Student: The target is an ASCH domain protein from Actinomycetes: MQTIGFHPDYLEPVRAGTKVTTVRYREDMVVGPAELVFDTQPTIALTGEVTGVRRTRLDELTDADARADGFADRDALIERLRTVHYPDLPDDADVTVVYFRADGPA

The starting nanobody, numbered sequentially along its chain, is: EVQLVESGGGLVQPGGSLRLSCTTSTSFSNIEFMGWYRQAPGKQRELVASIFSERDADYADSMKGRFTISRDNARNTVFLEMNNLTTEDTAVYYCNAFVREEGGPIPLYWGQGTQVTVSS

Computed backbone of the complex, before any changes:
Amino acid sequence: MQTIGFHPDYLEPVRAGTKVTTVRYREDMVVGPAELVFDTQPTIALTGEVTGVRRTRLDELTDADARADGFADRDALIERLRTVHYPDLPDDADVTVVYFRADGPA
Amino acid sequence: EVQLVESGGGLVQPGGSLRLSCTTSTSFSNIEFMGWYRQAPGKQRELVASIFSERDADYADSMKGRFTISRDNARNTVFLEMNNLTTEDTAVYYCNAFVREEGGPIPLYWGQGTQVTVSS
């Protein structure tokens, strides 16, 4: 079973249903069961599922993509990706939008 | 609020084909994406296919080559074409959708399901 790793900041948005995607660079995911692992102290794991995988470019992400990722707009998402996750992320990077559901909050 | 209604299930002989439909009560402009799942008796529900746009879809590995997901935005309908069916495809088939709502949440809605039975 594949694992999706998350920064601790994303635990609450994932539980609340306001984050249902994650954007990945140089990482493969497949549709199917997944363990969602948050780098909290201690580590929290949720069971879940990758429901879809869309390959696109960073410069083609939209405000709607950002909102599904839990950000107000495209610029906020890209800034977060570059400051926290991928400091050398090119504008034309091939990225994967991974759609998921988490077992948890109704 | 949002309702998903599956149809097109039924009894079919092995080797046969079926086309399932799922109609939504909201415009596809509000939908993040949709998928098809199935659940056989005594088994866990499993993903069959998901769709992001008319030509952008993904499939569970075991379904590749036999099943095709597609959508008709004008009719708010997603389809699952199932070919070369076997008794192992017998299940209740469900559609679902992540729907964007004002204020940020993207809730997941499920249909009621349609029975597919493959039997000689």
């Amino acid at each position: 079973m594949q694992t999706i790793g998350f920064h601790p900041d994303y635990l609450e948005p994932v539980r609340a249903g306001t984050k249902v995607t994650t954007v990945r660079y140089r990482e493969d995911m497949v549709v199917g069961p997944a363990e969602l692992v948050f780098d909290t102290q201690p580590t929290i794991a949720l069971t879940g599922e990758v429901t879809g995988v869309r390959r696109t470019r960073l410069d083609e992400l939209t405000d709607a993509d950002a909102r599904a990722d839990g950000f107000a707009d495209r610029d906020a998402l890209i800034e977060r990706l570059r400051t926290v996750h991928y400091p050398d992320l090119p504008d034309d990077a091939d990225v994967t939008v991974v759609y998921f559901r988490a077992d948890g909050p109704a | 609020e949002v309702q998903l209604v599956e149809s097109g299930g039924g009894l079919v002989q092995p080797g046969g084909s079926l086309r399932l439909s799922c109609t939504t009560s909201t415009s596809f402009s509000n939908i993040e994406f949709m998928g098809w799942y199935r659940q056989a008796p005594g088994k866990q529900r499993e993903l069959v296919a998901s769709i992001f746009s008319e030509r952008d879809a993904d499939y569970a590995d075991s379904m590749k080559g036999r099943f095709t997901i597609s959508r008709d935005n004008a009719r708010n309908t997603v389809f699952l074409e199932m070919n070369n069916l076997t008794t192992e495809d017998t299940a209740v088939y469900y559609c679902n959708a992540f729907v964007r709502e004002e204020g940020g949440p993207i809730p997941l809605y499920w249909g009621q399901g349609t029975q597919v039975t493959v039997s000689s």

All structures and binding outcomes here come from computed models of the complex, not from measurements.

What happens with F to W at position 52 and D to N at position 58, in the binder's CDR2?

Tutor: Computed binding goes down. Originally, F52 rests against target G52, V53, R54 and Y99, and D58 against target V31. This candidate cannot be placed reliably, so contacts don't explain the drop.

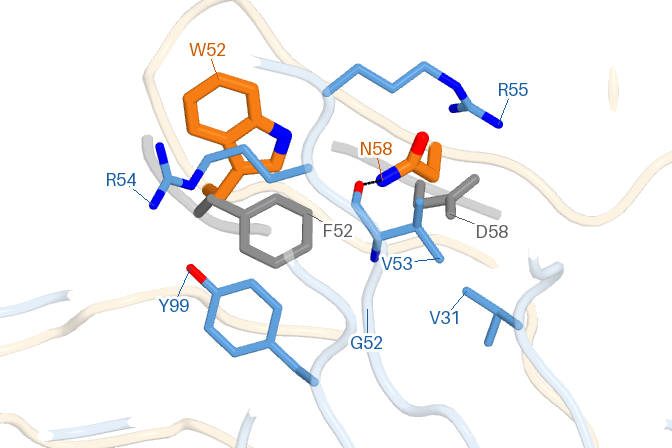
F to W at position 52 and D to N at position 58 near target V31, R54 and Y99, with old side chains gray, new ones orange and target residues blue. These views use one predicted model apiece and draw its polar contacts as dashes; the text follows the consensus of the predictions, so the two can differ.

Student: And P to G at position 105 with I to V at position 106, in CDR3?

Tutor: That scores below the starting design, which remains the working design. P105 only grazes target G17 and T18, while I106 meets target V20 and A68 and forms a backbone-to-backbone hydrogen bond with G17. A looser loop or reduced packing could matter, but the new arrangement is uncertain.

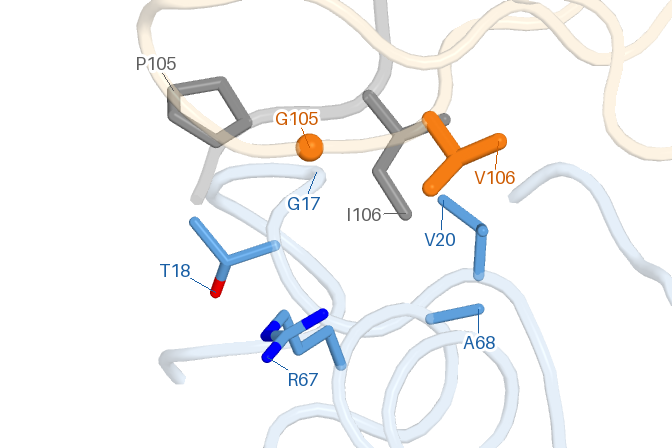
P to G at position 105 and I to V at position 106 near target G17, V20 and A68.

Student: What about P to E at position 105 and L to E at position 108?

Tutor: The predicted effect is positive, and this becomes the working design. In CDR3, L108 lies against target R101, whereas negatively charged E108 forms a salt bridge with it. E105, like the proline, hardly reaches the target. The charge pairing plausibly outweighs packing lost at binder Y37, F98 and I106, though neither replacement is tested alone.

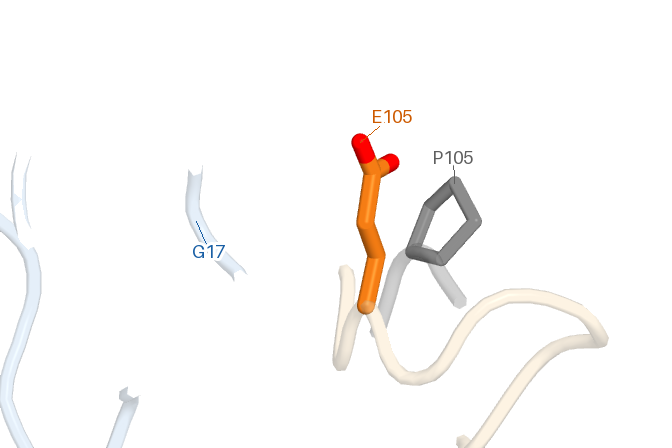
P to E at position 105 near target G17, with the old binder overlaid on the new pose.

Student: Suppose we add D to N at position 58 and F to Y at position 98.

Tutor: Computed binding goes up sharply, and both replacements join the working design. D58 by now only brushes target V53, but N58 hydrogen bonds to its backbone and fits against target V31, G52 and V53. In CDR3, F98 has no lasting contact, while Y98 touches target V20 and hydrogen bonds to T51 and the backbone of F100. The amide and hydroxyl can donate hydrogen bonds that the old side chains cannot, so either or both may drive the gain.

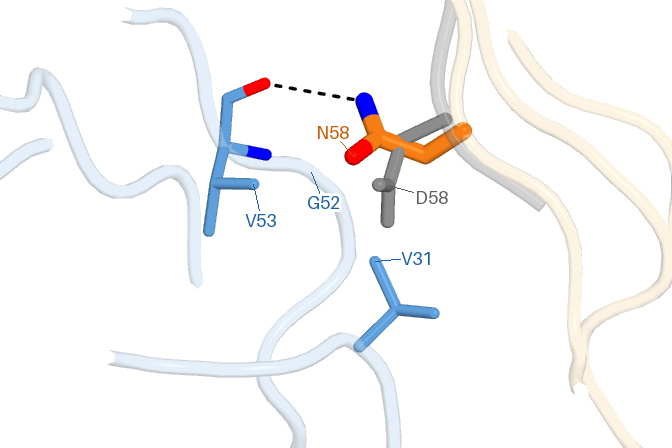
D to N at position 58 near target V31, G52 and V53, with the old binder overlaid on the new pose.

Student: How does E to T at position 32 do with E to L at position 105?

Tutor: It scores far below the working design. E32, in CDR1, sits near the like charge of target D65, but contacts A68 and hydrogen bonds to Y99. The shorter T32 keeps only packing against Y99, and binder Y98 loses its hydrogen bonds. Position 105 stays peripheral, so the lost bonds are the likelier cause.

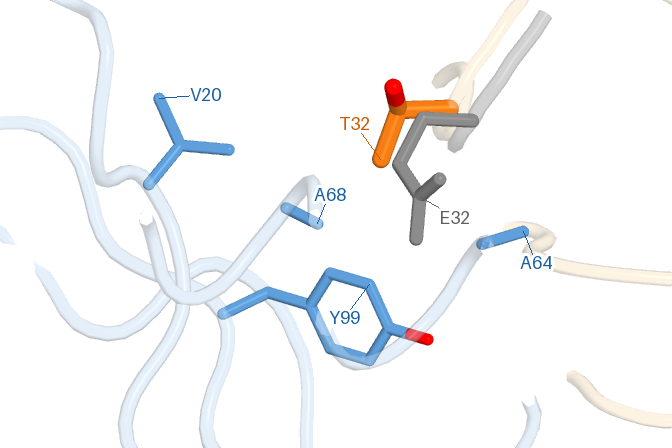
E to T at position 32 near target A68 and Y99.

Student: And E to R at position 32 with F to I at position 52?

Tutor: The predicted effect is negative. R32 makes a salt bridge with target D65 and touches A64, but gives up A68 and Y99 and approaches positively charged R54. I52 retains the phenylalanine's contacts with target R54 and Y99, adding G52 and V53. Reversing the charge may just trade one repulsion for another.

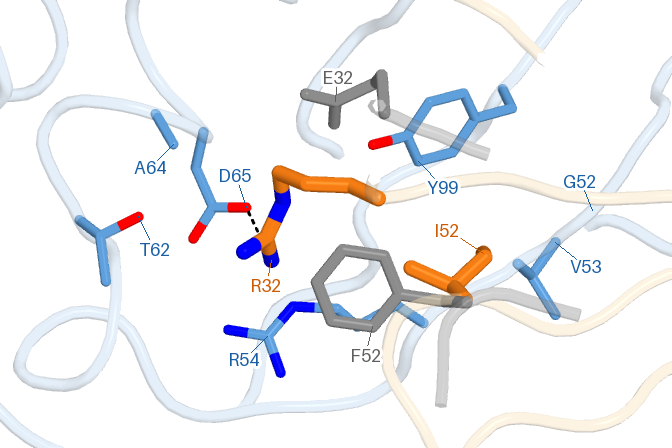
E to R at position 32 and F to I at position 52 near target R54, D65 and Y99.

Student: What comes of F to M at position 33 and G to S at position 103?

Tutor: Computed binding goes down. In CDR1, M33 covers target T51, G52 and Y99 as F33 does, and position 103 in CDR3 stays disengaged. Elsewhere, some packing is gained and some lost, and binder I106 loses its backbone bond to target G17. A flexible methionine may seat the binder less well than a ring.

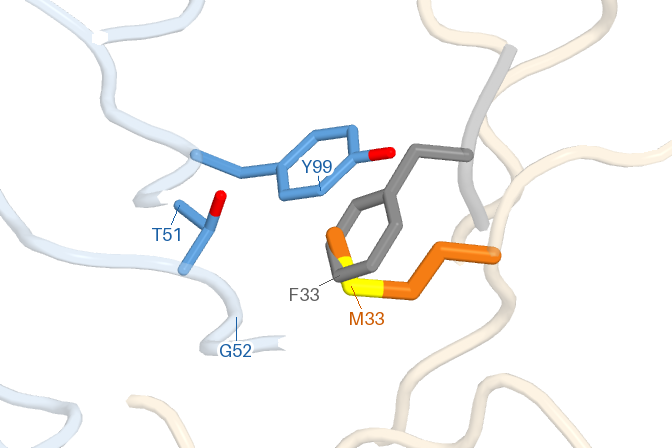
F to M at position 33 near target T51, G52 and Y99.

Student: What about E to D at position 32 with Y to F at position 98?

Tutor: This candidate scores below the working design. D32 keeps the hydrogen bond to target Y99 but no longer reaches A68. F98 leans on target T51, yet has no hydroxyl for bonding to T51 or F100. Either loss could contribute.

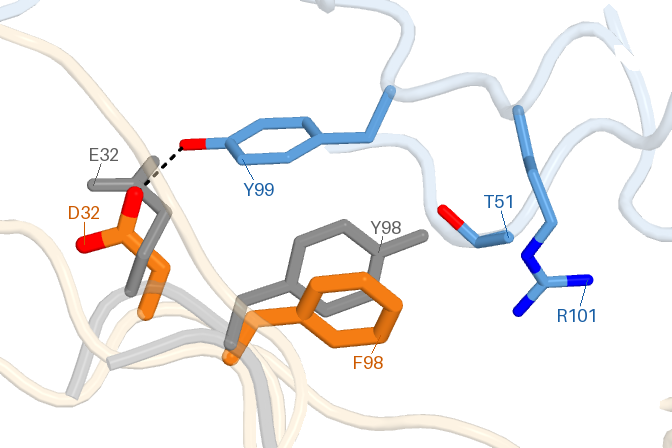
E to D at position 32 and Y to F at position 98 near target T51 and Y99, with the old binder overlaid on the new pose.

Student: And E to W at position 32 with D to F at position 56?

Tutor: The predicted effect is strongly negative. Bulky rings replace E32, which bonds to target Y99, and CDR2's D56, which lies against target R54. They may suit these polar neighbors poorly, but there is no dependable pose to check.

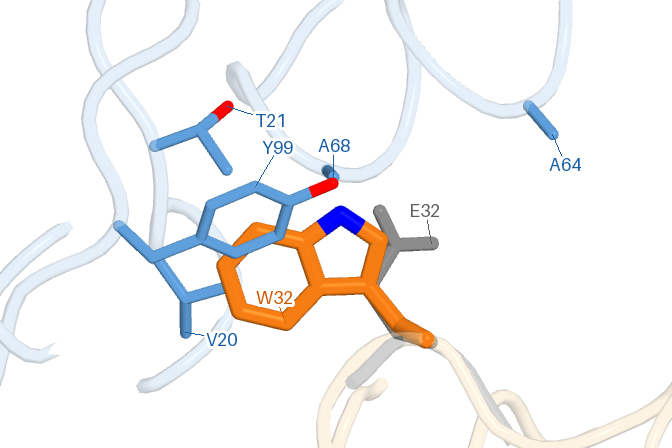
E to W at position 32 near target A68 and Y99, with the candidate overlaid on the earlier pose.

Student: How about Y to G at position 98 and G to R at position 104?

Tutor: Computed binding goes down steeply. Glycine gives up the tyrosine's contacts with target V20, T51 and F100, and binder F33 loses packing too. In CDR3, G104 skims target G17 and T18, while R104 finds no stable partner. The missing tyrosine probably costs more than a new salt bridge from binder E32 to target R54 returns.

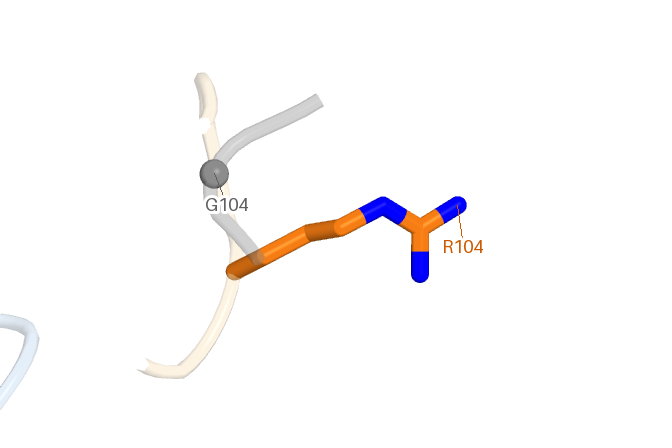
G to R at position 104, with the old binder overlaid on the new pose and no target residue near enough to draw.

Student: What does F to M at position 33 do alongside D to I at position 56?

Tutor: The pair scores far below the working design. It removes the ring lying on target T51, G52 and Y99 and the acid beside target R54. The drop exceeds that of the earlier M33 candidate, hinting that position 56 matters, though the new contacts are unresolved.

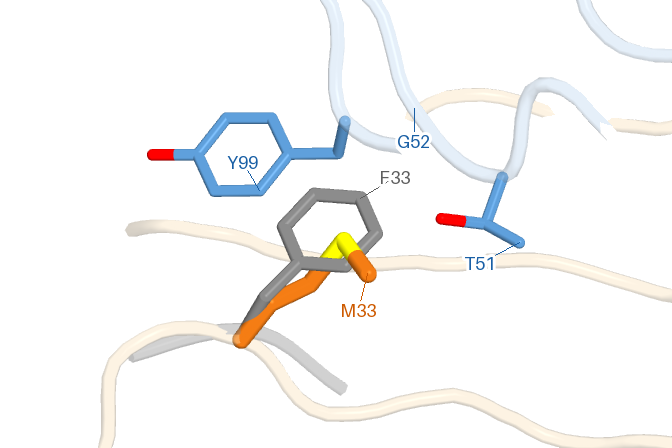
F to M at position 33 near target T51, G52 and Y99.

Student: And D to F at position 56 with N to R at position 58?

Tutor: That has a large negative predicted effect. Arginine may be too long for the spot where N58 bonds to target V53, and the pair makes CDR2 more positive near target R54. Without a reliable pose, both explanations are tentative.

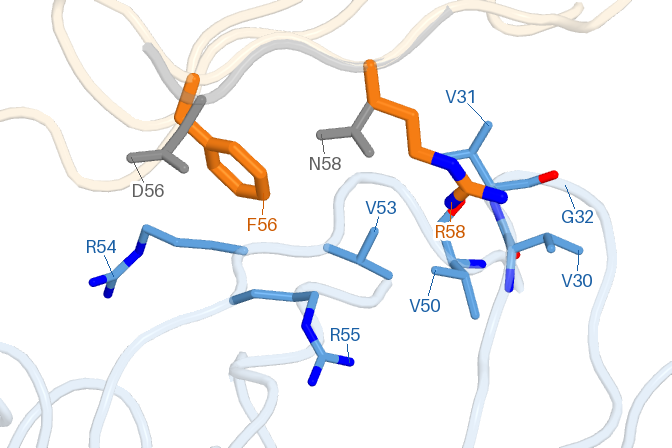
D to F at position 56 and N to R at position 58 near target V31, V53 and R54, with the candidate overlaid on the earlier pose.

Student: What about D to E at position 56 with Y to F at position 98?

Tutor: Computed binding goes down a long way. The longer E56 adds a salt bridge to target R54. However, F98 touches target V20 and R101 without the tyrosine's hydrogen bonds, and binder E32 loses its bond to target Y99. Every candidate that removes Y98 has fared worse, suggesting its hydroxyl matters, although other replacements always accompany it.

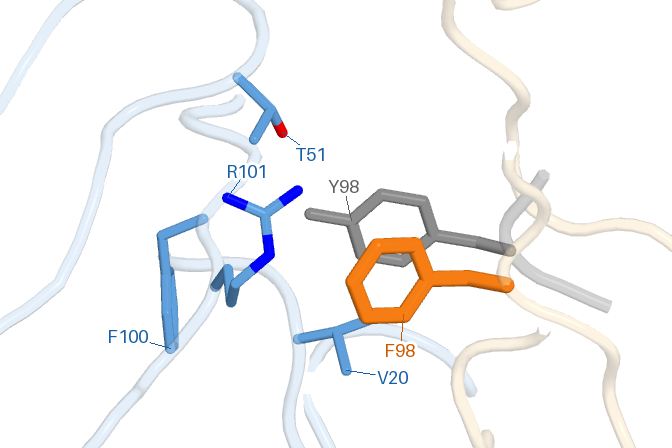
Y to F at position 98 near target V20, T51, F100 and R101.

Student: How do F to V at position 33 and I to V at position 106 fare?

Tutor: They score well below the working design. V33 keeps target Y99 but loses T51 and G52. V106 keeps target G17 and V20 but loses A68. Binder Y98's hydrogen bonds also disappear. The smaller side chains seem to leave these surfaces underfilled.

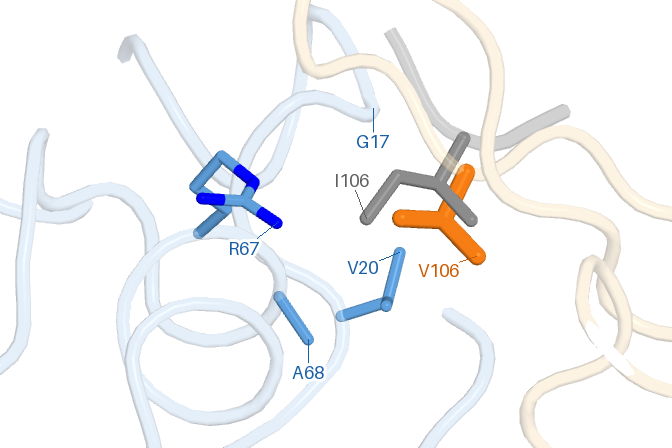
I to V at position 106 near target G17, V20 and A68.

Student: And F to S at position 33 with Y to R at position 59?

Tutor: The predicted effect is heavily negative. Small, polar serine is unlikely to cover target T51, G52 and Y99 as F33 does, while CDR2's Y59 only brushes target V31. The complex is too uncertain to apportion the loss.

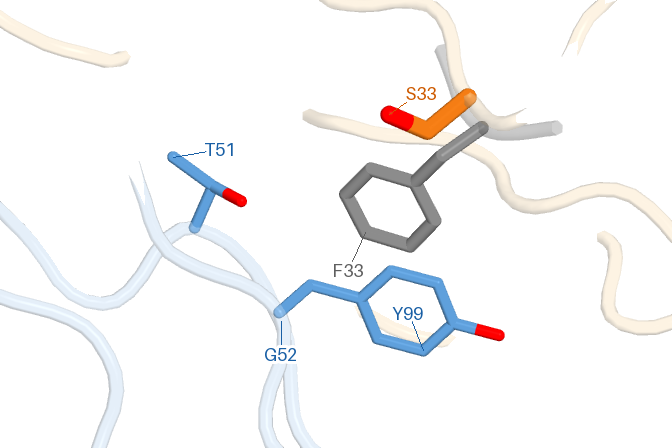
F to S at position 33 near target T51, G52 and Y99.

Student: What about Y to K at position 59 and I to L at position 106?

Tutor: Computed binding goes down greatly. Leucine branches differently from isoleucine and may fit target V20 and A68 less well, while lysine puts a charge near nonpolar target V31. No trustworthy pose is available to support either idea.

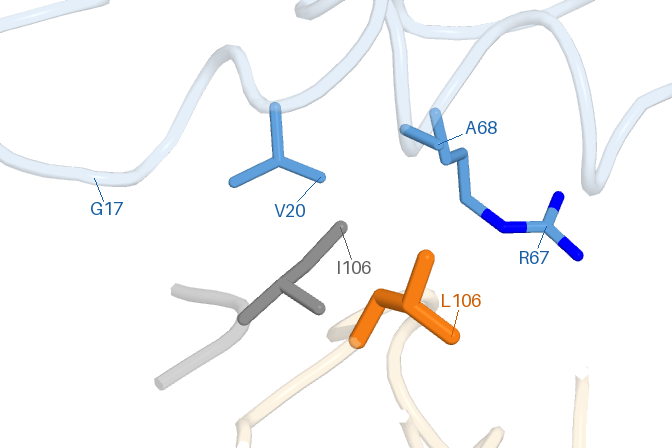
I to L at position 106 near target G17, V20 and A68.

Student: And F to V at position 52 with E to Q at position 108?

Tutor: It scores far below the working design. V52 still meets target R54 and Y99, but with a smaller side chain. Neutral Q108 stays against target R101 without the salt bridge, and binder E32 loses hold of target Y99. This fits a role for the charge at position 108 without isolating it.

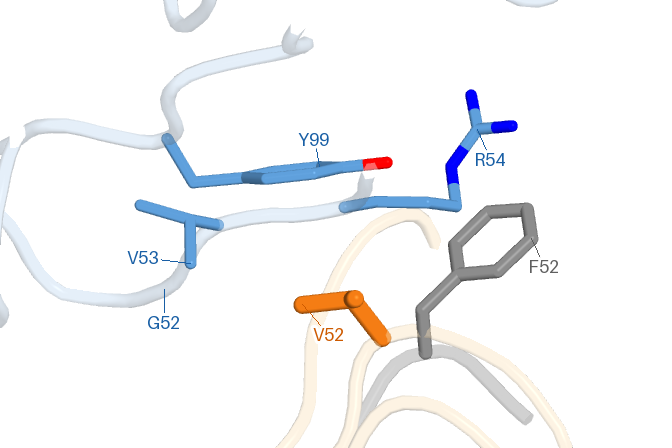
F to V at position 52 near target R54 and Y99.

Student: Which design comes out best overall?

Tutor: The one carrying D to N at position 58, F to Y at position 98, P to E at position 105 and L to E at position 108. Its predicted binding is far above the start's, and its sequence is: EVQLVESGGGLVQPGGSLRLSCTTSTSFSNIEFMGWYRQAPGKQRELVASIFSERDANYADSMKGRFTISRDNARNTVFLEMNNLTTEDTAVYYCNAYVREEGGEIPEYWGQGTQVTVSS

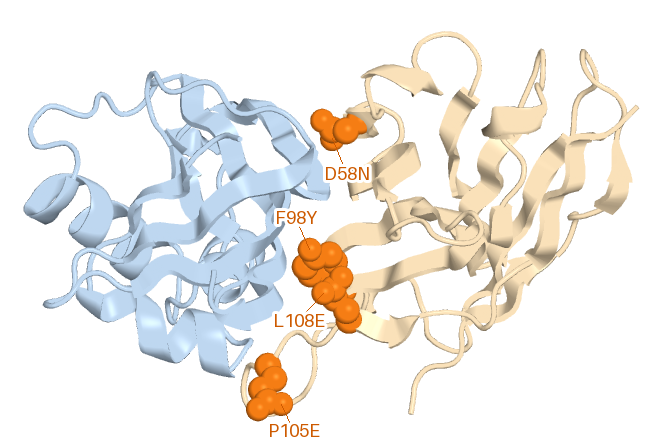
The final complex, with the target pale blue, the binder pale orange and the replaced side chains as orange spheres.

Student: What does this target want from a binder?

Tutor: The predictions favor hydrogen bonding to the target's strands: a compact amide at binder position 58 for the V53 backbone, and tyrosine at 98 for T51 and the F100 backbone. They also favor an acid at 108 facing target R101.

Around these, they prefer phenylalanines at 33 and 52 against target Y99, isoleucine at 106 against target V20 and A68, glutamate at 32 reaching target Y99, and aspartate at 56 beside target R54. E105 makes little contact. The binder's framework residues Y37, L47, S50 and W110 also touch the target but are never varied.

Because replacements come in pairs, each preference is an inference. On that basis, the predictions argue against shrinking the packing residues, removing the hydroxyl at 98 or the charge at 108, putting hydrophobic bulk at 56, adding positive charge at 58 or 59, and accepting a new salt bridge at the cost of existing hydrogen bonds.